Engineer: The target is a DRBM domain-containing protein from Neoptera, possibly just one domain of it: MLQSAVLKVQTFNYVQFLQEIASEQQFEVTYVDIEEKTITGKCQCLVQLSTLPVAVCHGQGGTSKEAQTEAALHALEYLKIMTRK

The starting binder is a nanobody: DVQLQESGGGLVQAGGSLRLSCAASGSVSSFFAWGWWRQAPGKEREFVARILFSGMTKLADSVKGRFTISIDSAENTLALQMNRLKPEDTAVYYCFAIGRGGYWGQGTQVTVSS

Predicted structure:
């Protein structure tokens, strides 16, 4: 149900959003799950962007999907920094 | 937490123009994207336009050539300039932002009379 002031989405699908940007700007997105857990037992994932230069970002989470989502978020943050003038 | 507040809606005759504004609480530099959706009565919410952090814009085919989207970073506002309005543009227009979450405004009514 919409609130009178603000509609807030607590979880956003960053993986899908990154894919849309990649398609629009014509680079590839490749996720690599890391078999080893972190010292606190979390799943890990890398995401590689075939940009120039190539970028690799890391994510972790309680599930493989959460780790992938965080990797995508970090990739978006990286892209924002790299496109600043 | 980001809060978005739309303004600028109203009643306008076909062929006319309106400029919508969306004010954001906090710094817009945290957004990956900032844009507009709209929803006509009895229809699903439909994409209108958005700006990415890179400055790259995308507009729905139905509004290309008529609508322009821009950001005023000094005032922390997003604008949608709507020209050559048609009755089919009648809808509630929602501002949205994507950052460390997804955020929607309350919406502003735009009514285009024939």
């Amino acid at each position: 149900m919409l609130q009178s002031a603000v509609l807030k989405v607590q979880t956003f699908n960053y993986v899908q959003f990154l894919q849309e940007i990649a398609s629009e700007q014509q680079f590839e997105v490749t996720y690599v799950d890391i078999e080893e857990k972190t010292i606190t037992g979390k799943c890990q994932c890398l995401v590689q962007l075939s940009t120039l230069p190539v970028a690799v970002c890391h994510g972790q989470g309680g599930t493989s999907k959460e780790a992938q989502t965080e990797a995508a978020l970090h990739a978006l943050e990286y892209l924002k920094i790299m496109t600043r003038k | 937490d980001v809060q978005l507040q739309e303004s600028g809606g109203g009643l306008v005759q076909a062929g006319g123009s309106l400029r919508l504004s969306c004010a954001a609480s906090g710094s817009v530099s945290s957004f990956f994207a900032w844009g507009w959706w709209r929803q006509a009565p009895g229809k699903e919410r439909e994409f209108v336009a958005r700006i990415l952090f890179s400055g790259m814009t995308k507009l729905a085919d139905s509004v290309k050539g008529r609508f322009t989207i821009s950001i005023d970073s000094a005032e922390n506002t997003l604008a949608l300039q709507m020209n050559r309005l048609k009755p089919e543009d009648t809808a509630v227009y929602y501002c949205f932002a994507i950052g460390r979450g997804g955020y929607w405004g309350q919406g502003t009514q735009v009514t285009v009379s024939s």

Where is the site?

Analyst: It spans the target's helical residues around V6, Y14 to Q25 and L73 to T83, plus the loop from V9 to F12. All structures and binding outcomes here are computed, not measured. Numbering is sequential along each chain, with no antibody scheme. The starting nanobody has no reliable pose.

Engineer: Call the best design so far the parent sequence. Is it predicted to be outperformed by S30L and F31Q in CDR1 with G101I in CDR3?

Analyst: No, the mutant underperforms. Neither design docks convincingly, so contacts cannot explain why.

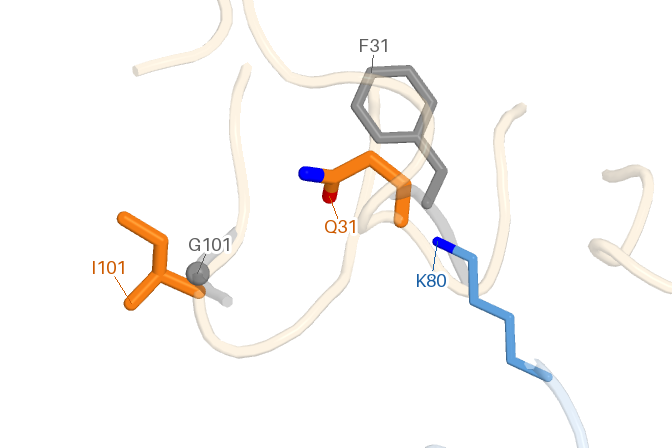
G101I and F31Q near target K80, with the old binder laid onto the new pose, old side chains gray, new ones orange and target residues blue. In every panel, a dashed line is a polar contact in that particular model; the discussion ignores those that don't recur across predictions.

Engineer: Would G102V in CDR3 make a stronger or weaker candidate?

Analyst: Stronger, by prediction, and it carries forward. A credible pose appears, with valine against target F12. Glycine has no side chain, so the added nonpolar surface plausibly anchors the loop on that ring.

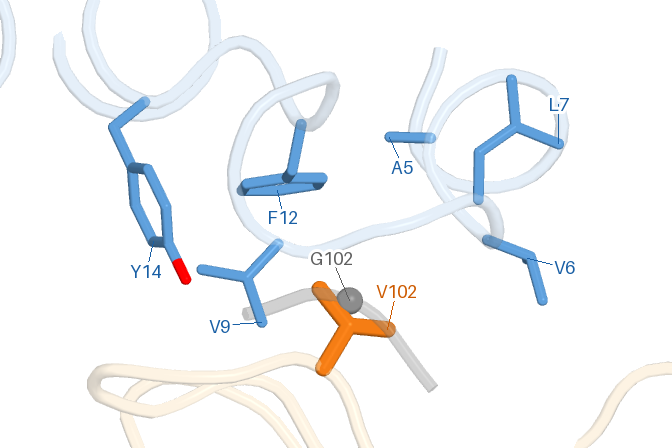
G102V with target V6, V9, F12 and Y14.

Engineer: What is expected from S29D, F32L and V102E?

Analyst: Likely much poorer binding. In the parent sequence, S29 makes a backbone hydrogen bond to target K80, and F32 in CDR1 nestles among target Y14, F17, L73, L76, E77 and K80. The mutant has no dependable pose, and no single edit can be blamed.

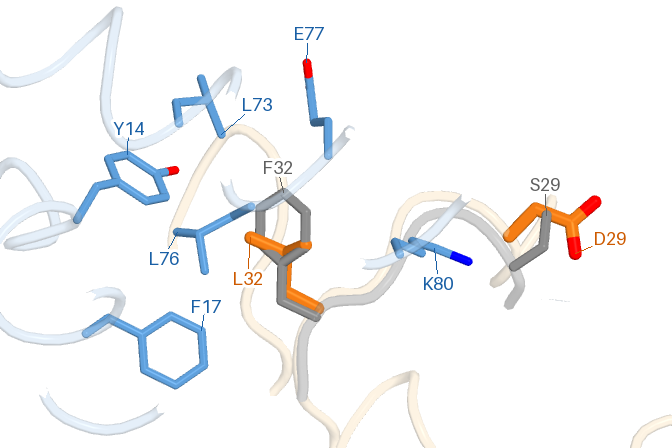
F32L and S29D with target Y14, F17, L76 and K80.

Engineer: Do F31E, V102Q and the CDR2 edit L52F beat the parent sequence?

Analyst: No, they are predicted to fall far short. F31 only grazes target K80, while L52 rests on target F17 and I21. A bulkier 52 or a polar 102 might disturb the packing, but the new pose is too uncertain to tell.

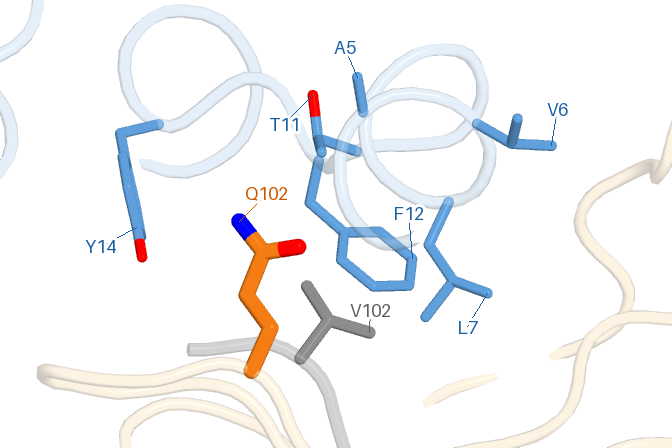
V102Q with target T11, F12 and Y14.

Engineer: Is S29A stronger or weaker?

Analyst: Neither; predicted binding is equivalent, so serine stays. The hydrogen bond to target K80 survives, as suits a bond made through the backbone.

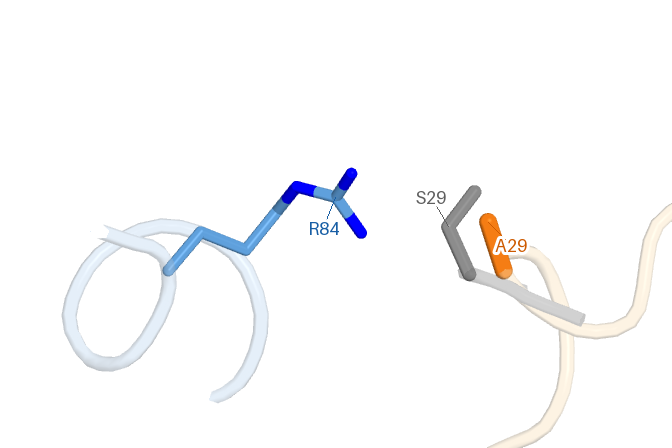
S29A with target R84.

Engineer: Give me the outlook for F31Q, F32V and V102W.

Analyst: Binding is expected to suffer badly, and no clear pose remains. Valine may be too short to replace F32 between the target's helices, though the other edits could matter too.

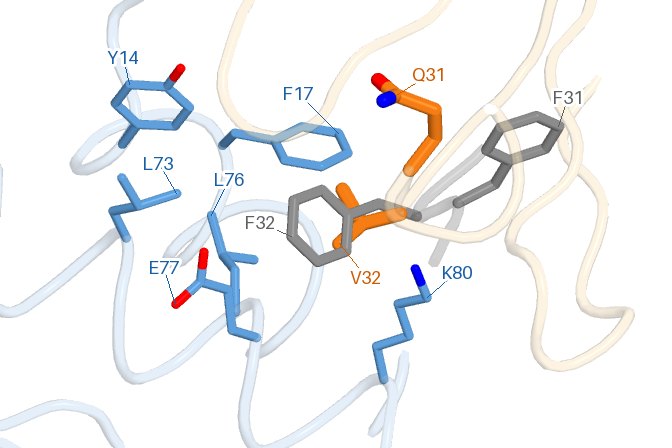
F32V and F31Q with target Y14, F17, L76 and K80.

Engineer: Does combining F32L, L52A and V102E outperform the parent sequence?

Analyst: Yes, by a large predicted margin, and all three carry forward. The pose shifts. L32 keeps target Y14, L76 and K80, while A52 keeps target F17 but leaves I21. E102 lies against target T11 and F12 and hydrogen-bonds to the F12 backbone, which valine's side chain cannot do.

In CDR2, R50 switches its salt bridge from target E24 to E20 and gains F17, while F53 trades target T83 for L76. F32L and V102E fare badly alongside S29D, so perhaps the small alanine permits this seating.

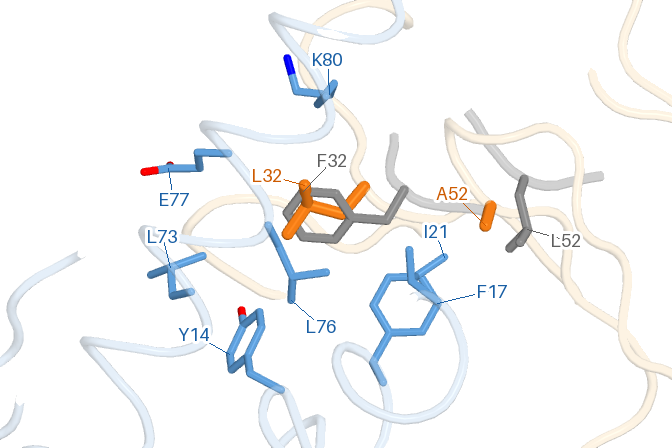
F32L and L52A with target Y14, F17, I21, L76 and K80.

Engineer: Would R50H, F53V and R100G be stronger or weaker?

Analyst: Far weaker, the prediction suggests, with no settled pose. Histidine is shorter than arginine and mostly neutral, a poor substitute opposite target E20. Valine lacks the ring that covers target I21, L76, L79 and K80. R100 in CDR3 only brushes target Y14 and E77, but the effects cannot be separated.

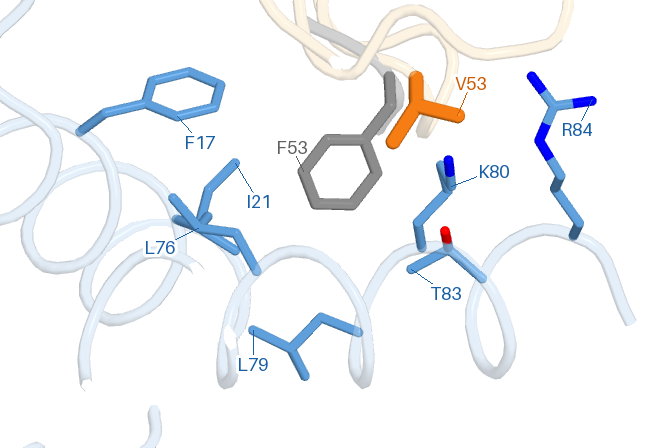
F53V with target I21, L76, L79 and K80.

Engineer: What should we expect of S29Y?

Analyst: Comparable predicted binding, so it is not kept. Tyrosine retains the backbone bond to target K80 and leans on R84, without evident benefit.

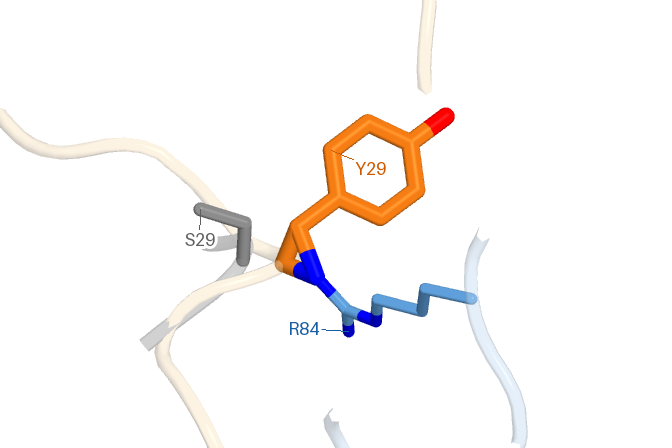
S29Y with target R84.

Engineer: Does S29D alone beat the parent sequence?

Analyst: No, it is modelled as on par, and serine stays. Aspartate keeps the backbone bond and adds a salt bridge to target R84. The cost of taking water away from both charges may cancel the gain.

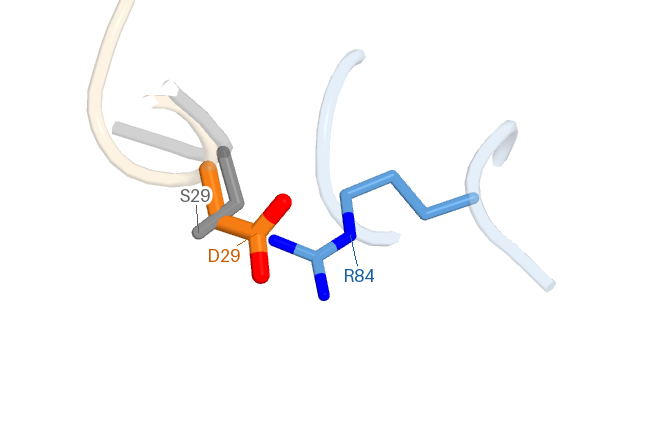
S29D with target R84.

Engineer: Stronger or weaker with L32M, F53Q and I98L?

Analyst: Much weaker, as computed, and the pose becomes uncertain. All three original side chains make hydrophobic contacts, with I98 in CDR3 on target F12 and Y14. Polar glutamine probably suits the target's leucine-rich patch poorly, but the two shape changes may contribute.

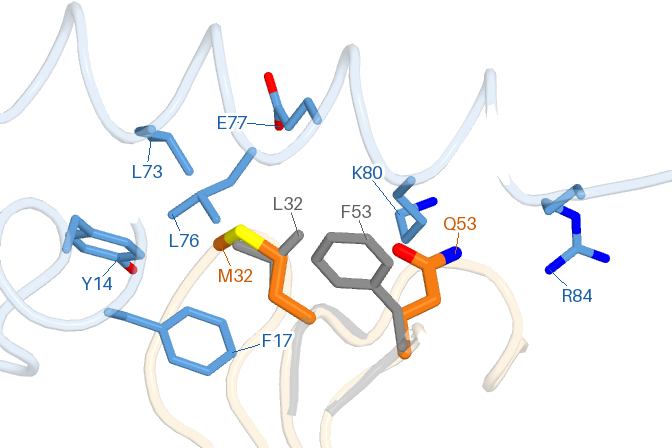
L32M and F53Q laid onto the earlier design's pose, with target Y14, F17, L76 and K80.

Engineer: What is the forecast for S29Q, R50M and A52I?

Analyst: Predicted binding is greatly impaired. Q29 adds a hydrogen bond to target R84, and I52 reaches target I21. Uncharged M50 still touches target F17 but loses the E20 salt bridge. Binder L32 and G99 also let go of target Y14, and F53 leaves target L76. The lost charge or added bulk may unseat the loops.

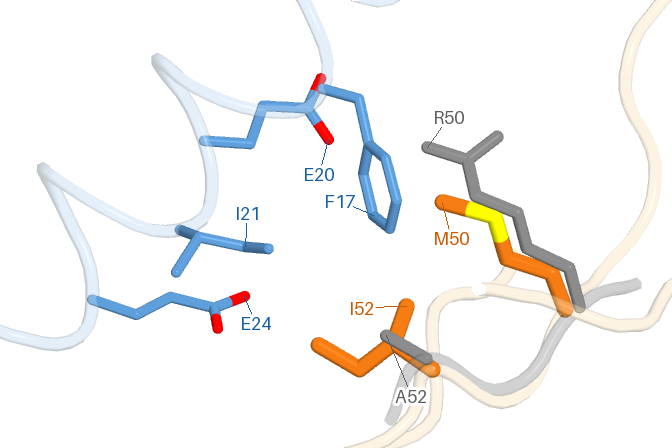
R50M and A52I with target F17, E20, I21 and E24.

Engineer: Is it fair to say F53I, K58S and G101S outperform the parent sequence?

Analyst: No, they are predicted to do far worse, without a trustworthy pose. G101 hardly meets target Y14, but the other edits remove the F53 ring and a salt bridge from K58 in CDR2 to target E20. Either loss could be costly.

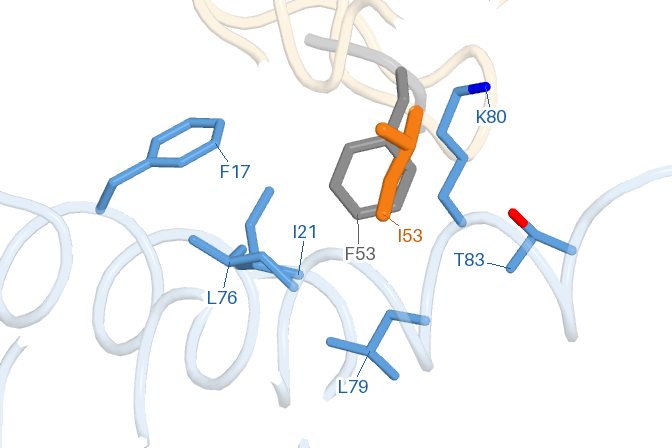
F53I with target I21, L76, L79 and K80.

Engineer: Would L32I, G99N and G101P strengthen or weaken the candidate?

Analyst: Weaken it, by prediction. I32 touches target F17 and L76, giving up Y14 and K80. In CDR3, residue 99 swaps its backbone bond to target Y14 for a hydrogen bond to K80, and P101 finds no lasting partner. Replacing two glycines may also restrict the loop's shape.

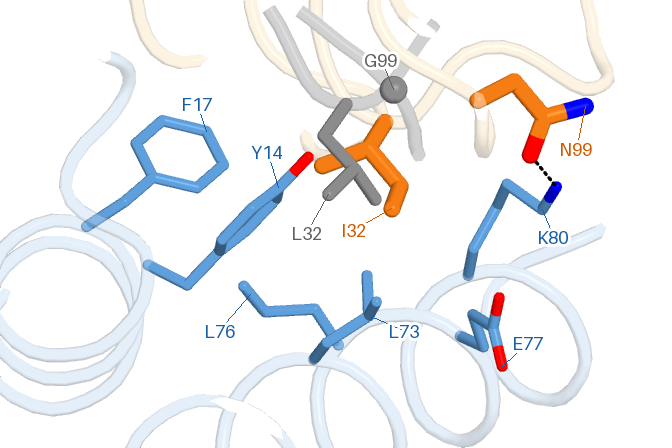
L32I and G99N with target Y14, F17, L76 and K80.

Engineer: Give the expected outcome of R50I, I98T and G101I.

Analyst: Binding is predicted to decline. I50 touches target F12 instead of F17 and E20. T98 keeps its packing and adds a hydrogen bond to target Y14, while I101 makes no stable contact. E102 loses its bond to the target's F12 backbone and bonds to Y14. The new bonds apparently do not cover the losses.

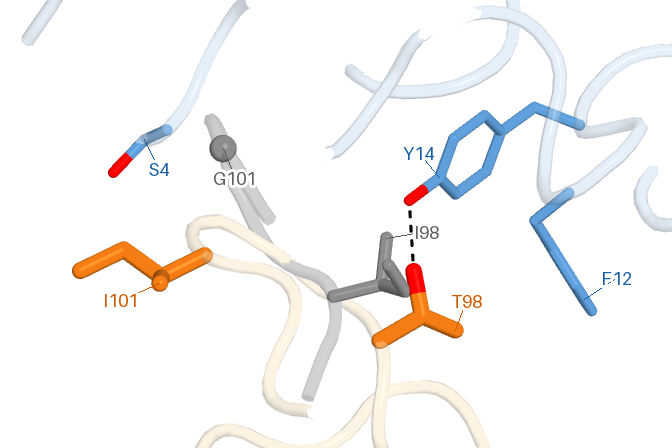
I98T and G101I with target S4, F12 and Y14.

Engineer: Does S29Q alone do better than the parent sequence?

Analyst: No, the predictions are about level, so it is dropped. The backbone bond to target K80 persists, and framework W104 picks up target L7 to no clear advantage.

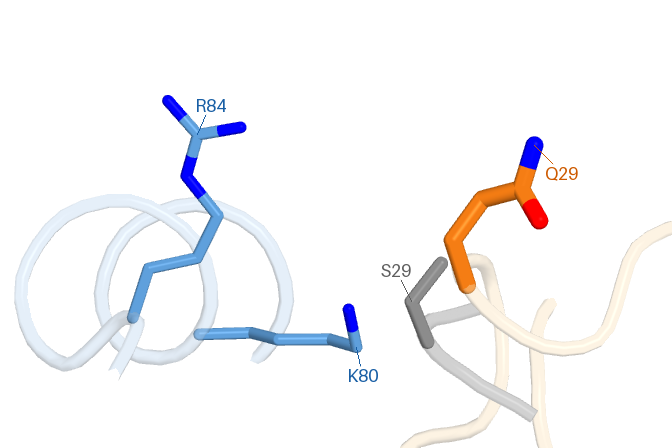
S29Q with target K80 and R84.

Engineer: Is R50I alone stronger or weaker?

Analyst: Weaker, as modelled. Isoleucine again exchanges target F17 and the E20 salt bridge for F12. L32 and G99 lose target Y14, and F53 loses target L76. This isolates position 50, suggesting that arginine's reach and charge help seat the other contacts.

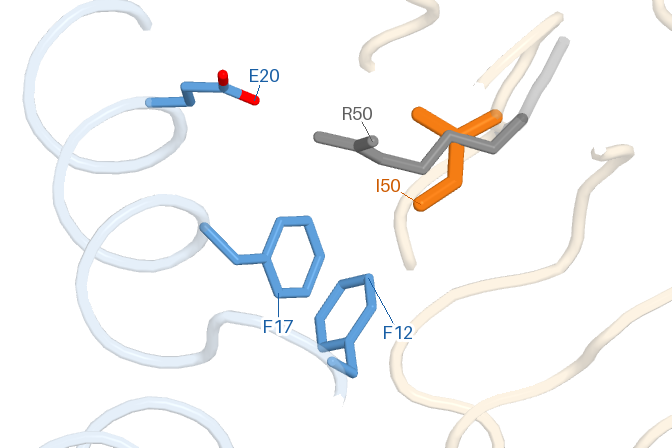
R50I with target F12, F17 and E20.

Engineer: How should A52I, I98L and R100H fare?

Analyst: Far worse in predicted binding. I52 adds target I21, L98 adds target F17, and H100 hydrogen-bonds to target E77. But the pose shifts: R50 returns from target E20 to E24, and F53 from target L76 to T83. That resembles the arrangement with L52, hinting that bulk at 52 is responsible.

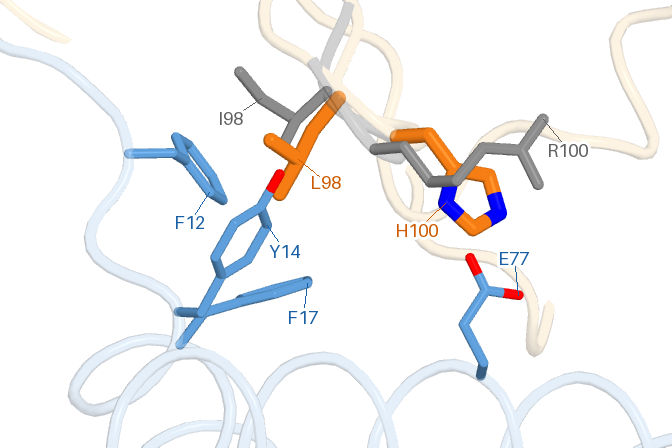
I98L and R100H with target F12, Y14, F17 and E77.

Engineer: Do S54T and M56G in CDR2, with G101N, outperform the parent sequence?

Analyst: Yes, predicted binding improves, and all three are kept. S54 only skims target I21 and Q25, whereas threonine, with its extra methyl, presses against I21 and also hydrogen-bonds to E24. G56 gives up methionine's packing against target E20 and E24, and N101 has no consistent contact. T54 is a plausible contributor, but no mutant isolates it.

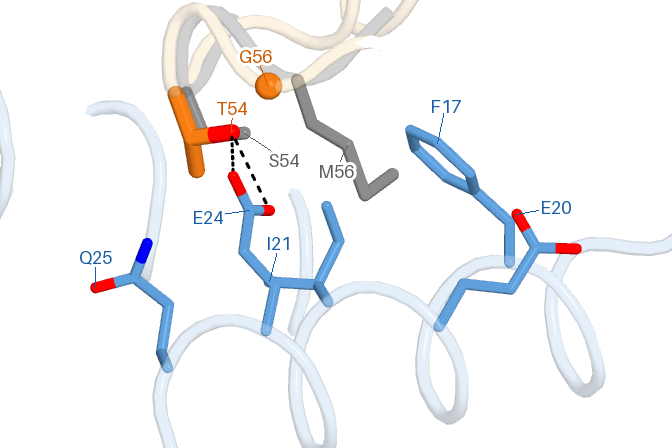
S54T and M56G with target E20, I21, E24 and Q25.

Engineer: Which design is best overall?

Analyst: The one carrying F32L, L52A, S54T, M56G, G101N and G102E relative to the start: DVQLQESGGGLVQAGGSLRLSCAASGSVSSFLAWGWWRQAPGKEREFVARIAFTGGTKLADSVKGRFTISIDSAENTLALQMNRLKPEDTAVYYCFAIGRNEYWGQGTQVTVSS

It is predicted to bind far better than the starting nanobody, with moderate confidence in the interface.

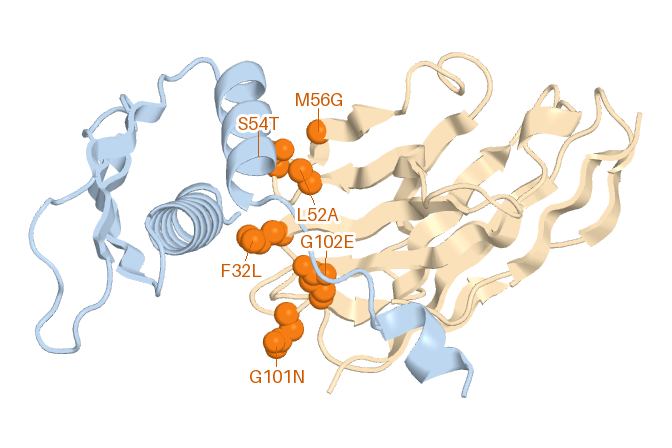
The whole final complex, with the target pale blue, the binder pale orange and side chains that differ from the start as orange spheres.

Engineer: What does this target want from a binder?

Analyst: The predictions favor a hydrophobic center: binder L32 on target Y14, L76 and K80, aromatic F53 across target I21, L76, L79 and K80, and I98 on target F12 and Y14. Small A33 and A52 sit against target F17, while framework Y94 and W104 cover target V6.

Around that, they favor positive charges facing the target's glutamates, with binder R50 and K58 at E20 and binder R100 at E77. Binder T54, G99 and E102 supply hydrogen bonds to target E24, Y14 and the F12 backbone, respectively. Position 29 tolerates varied side chains, probably because its backbone makes the bond.

They argue against removing arginine at 50 and, less directly because those edits come in groups, against enlarging 52, losing the ring at 53 or replacing glycine at 99. Extra contacts seem to count for little when the central ones are displaced.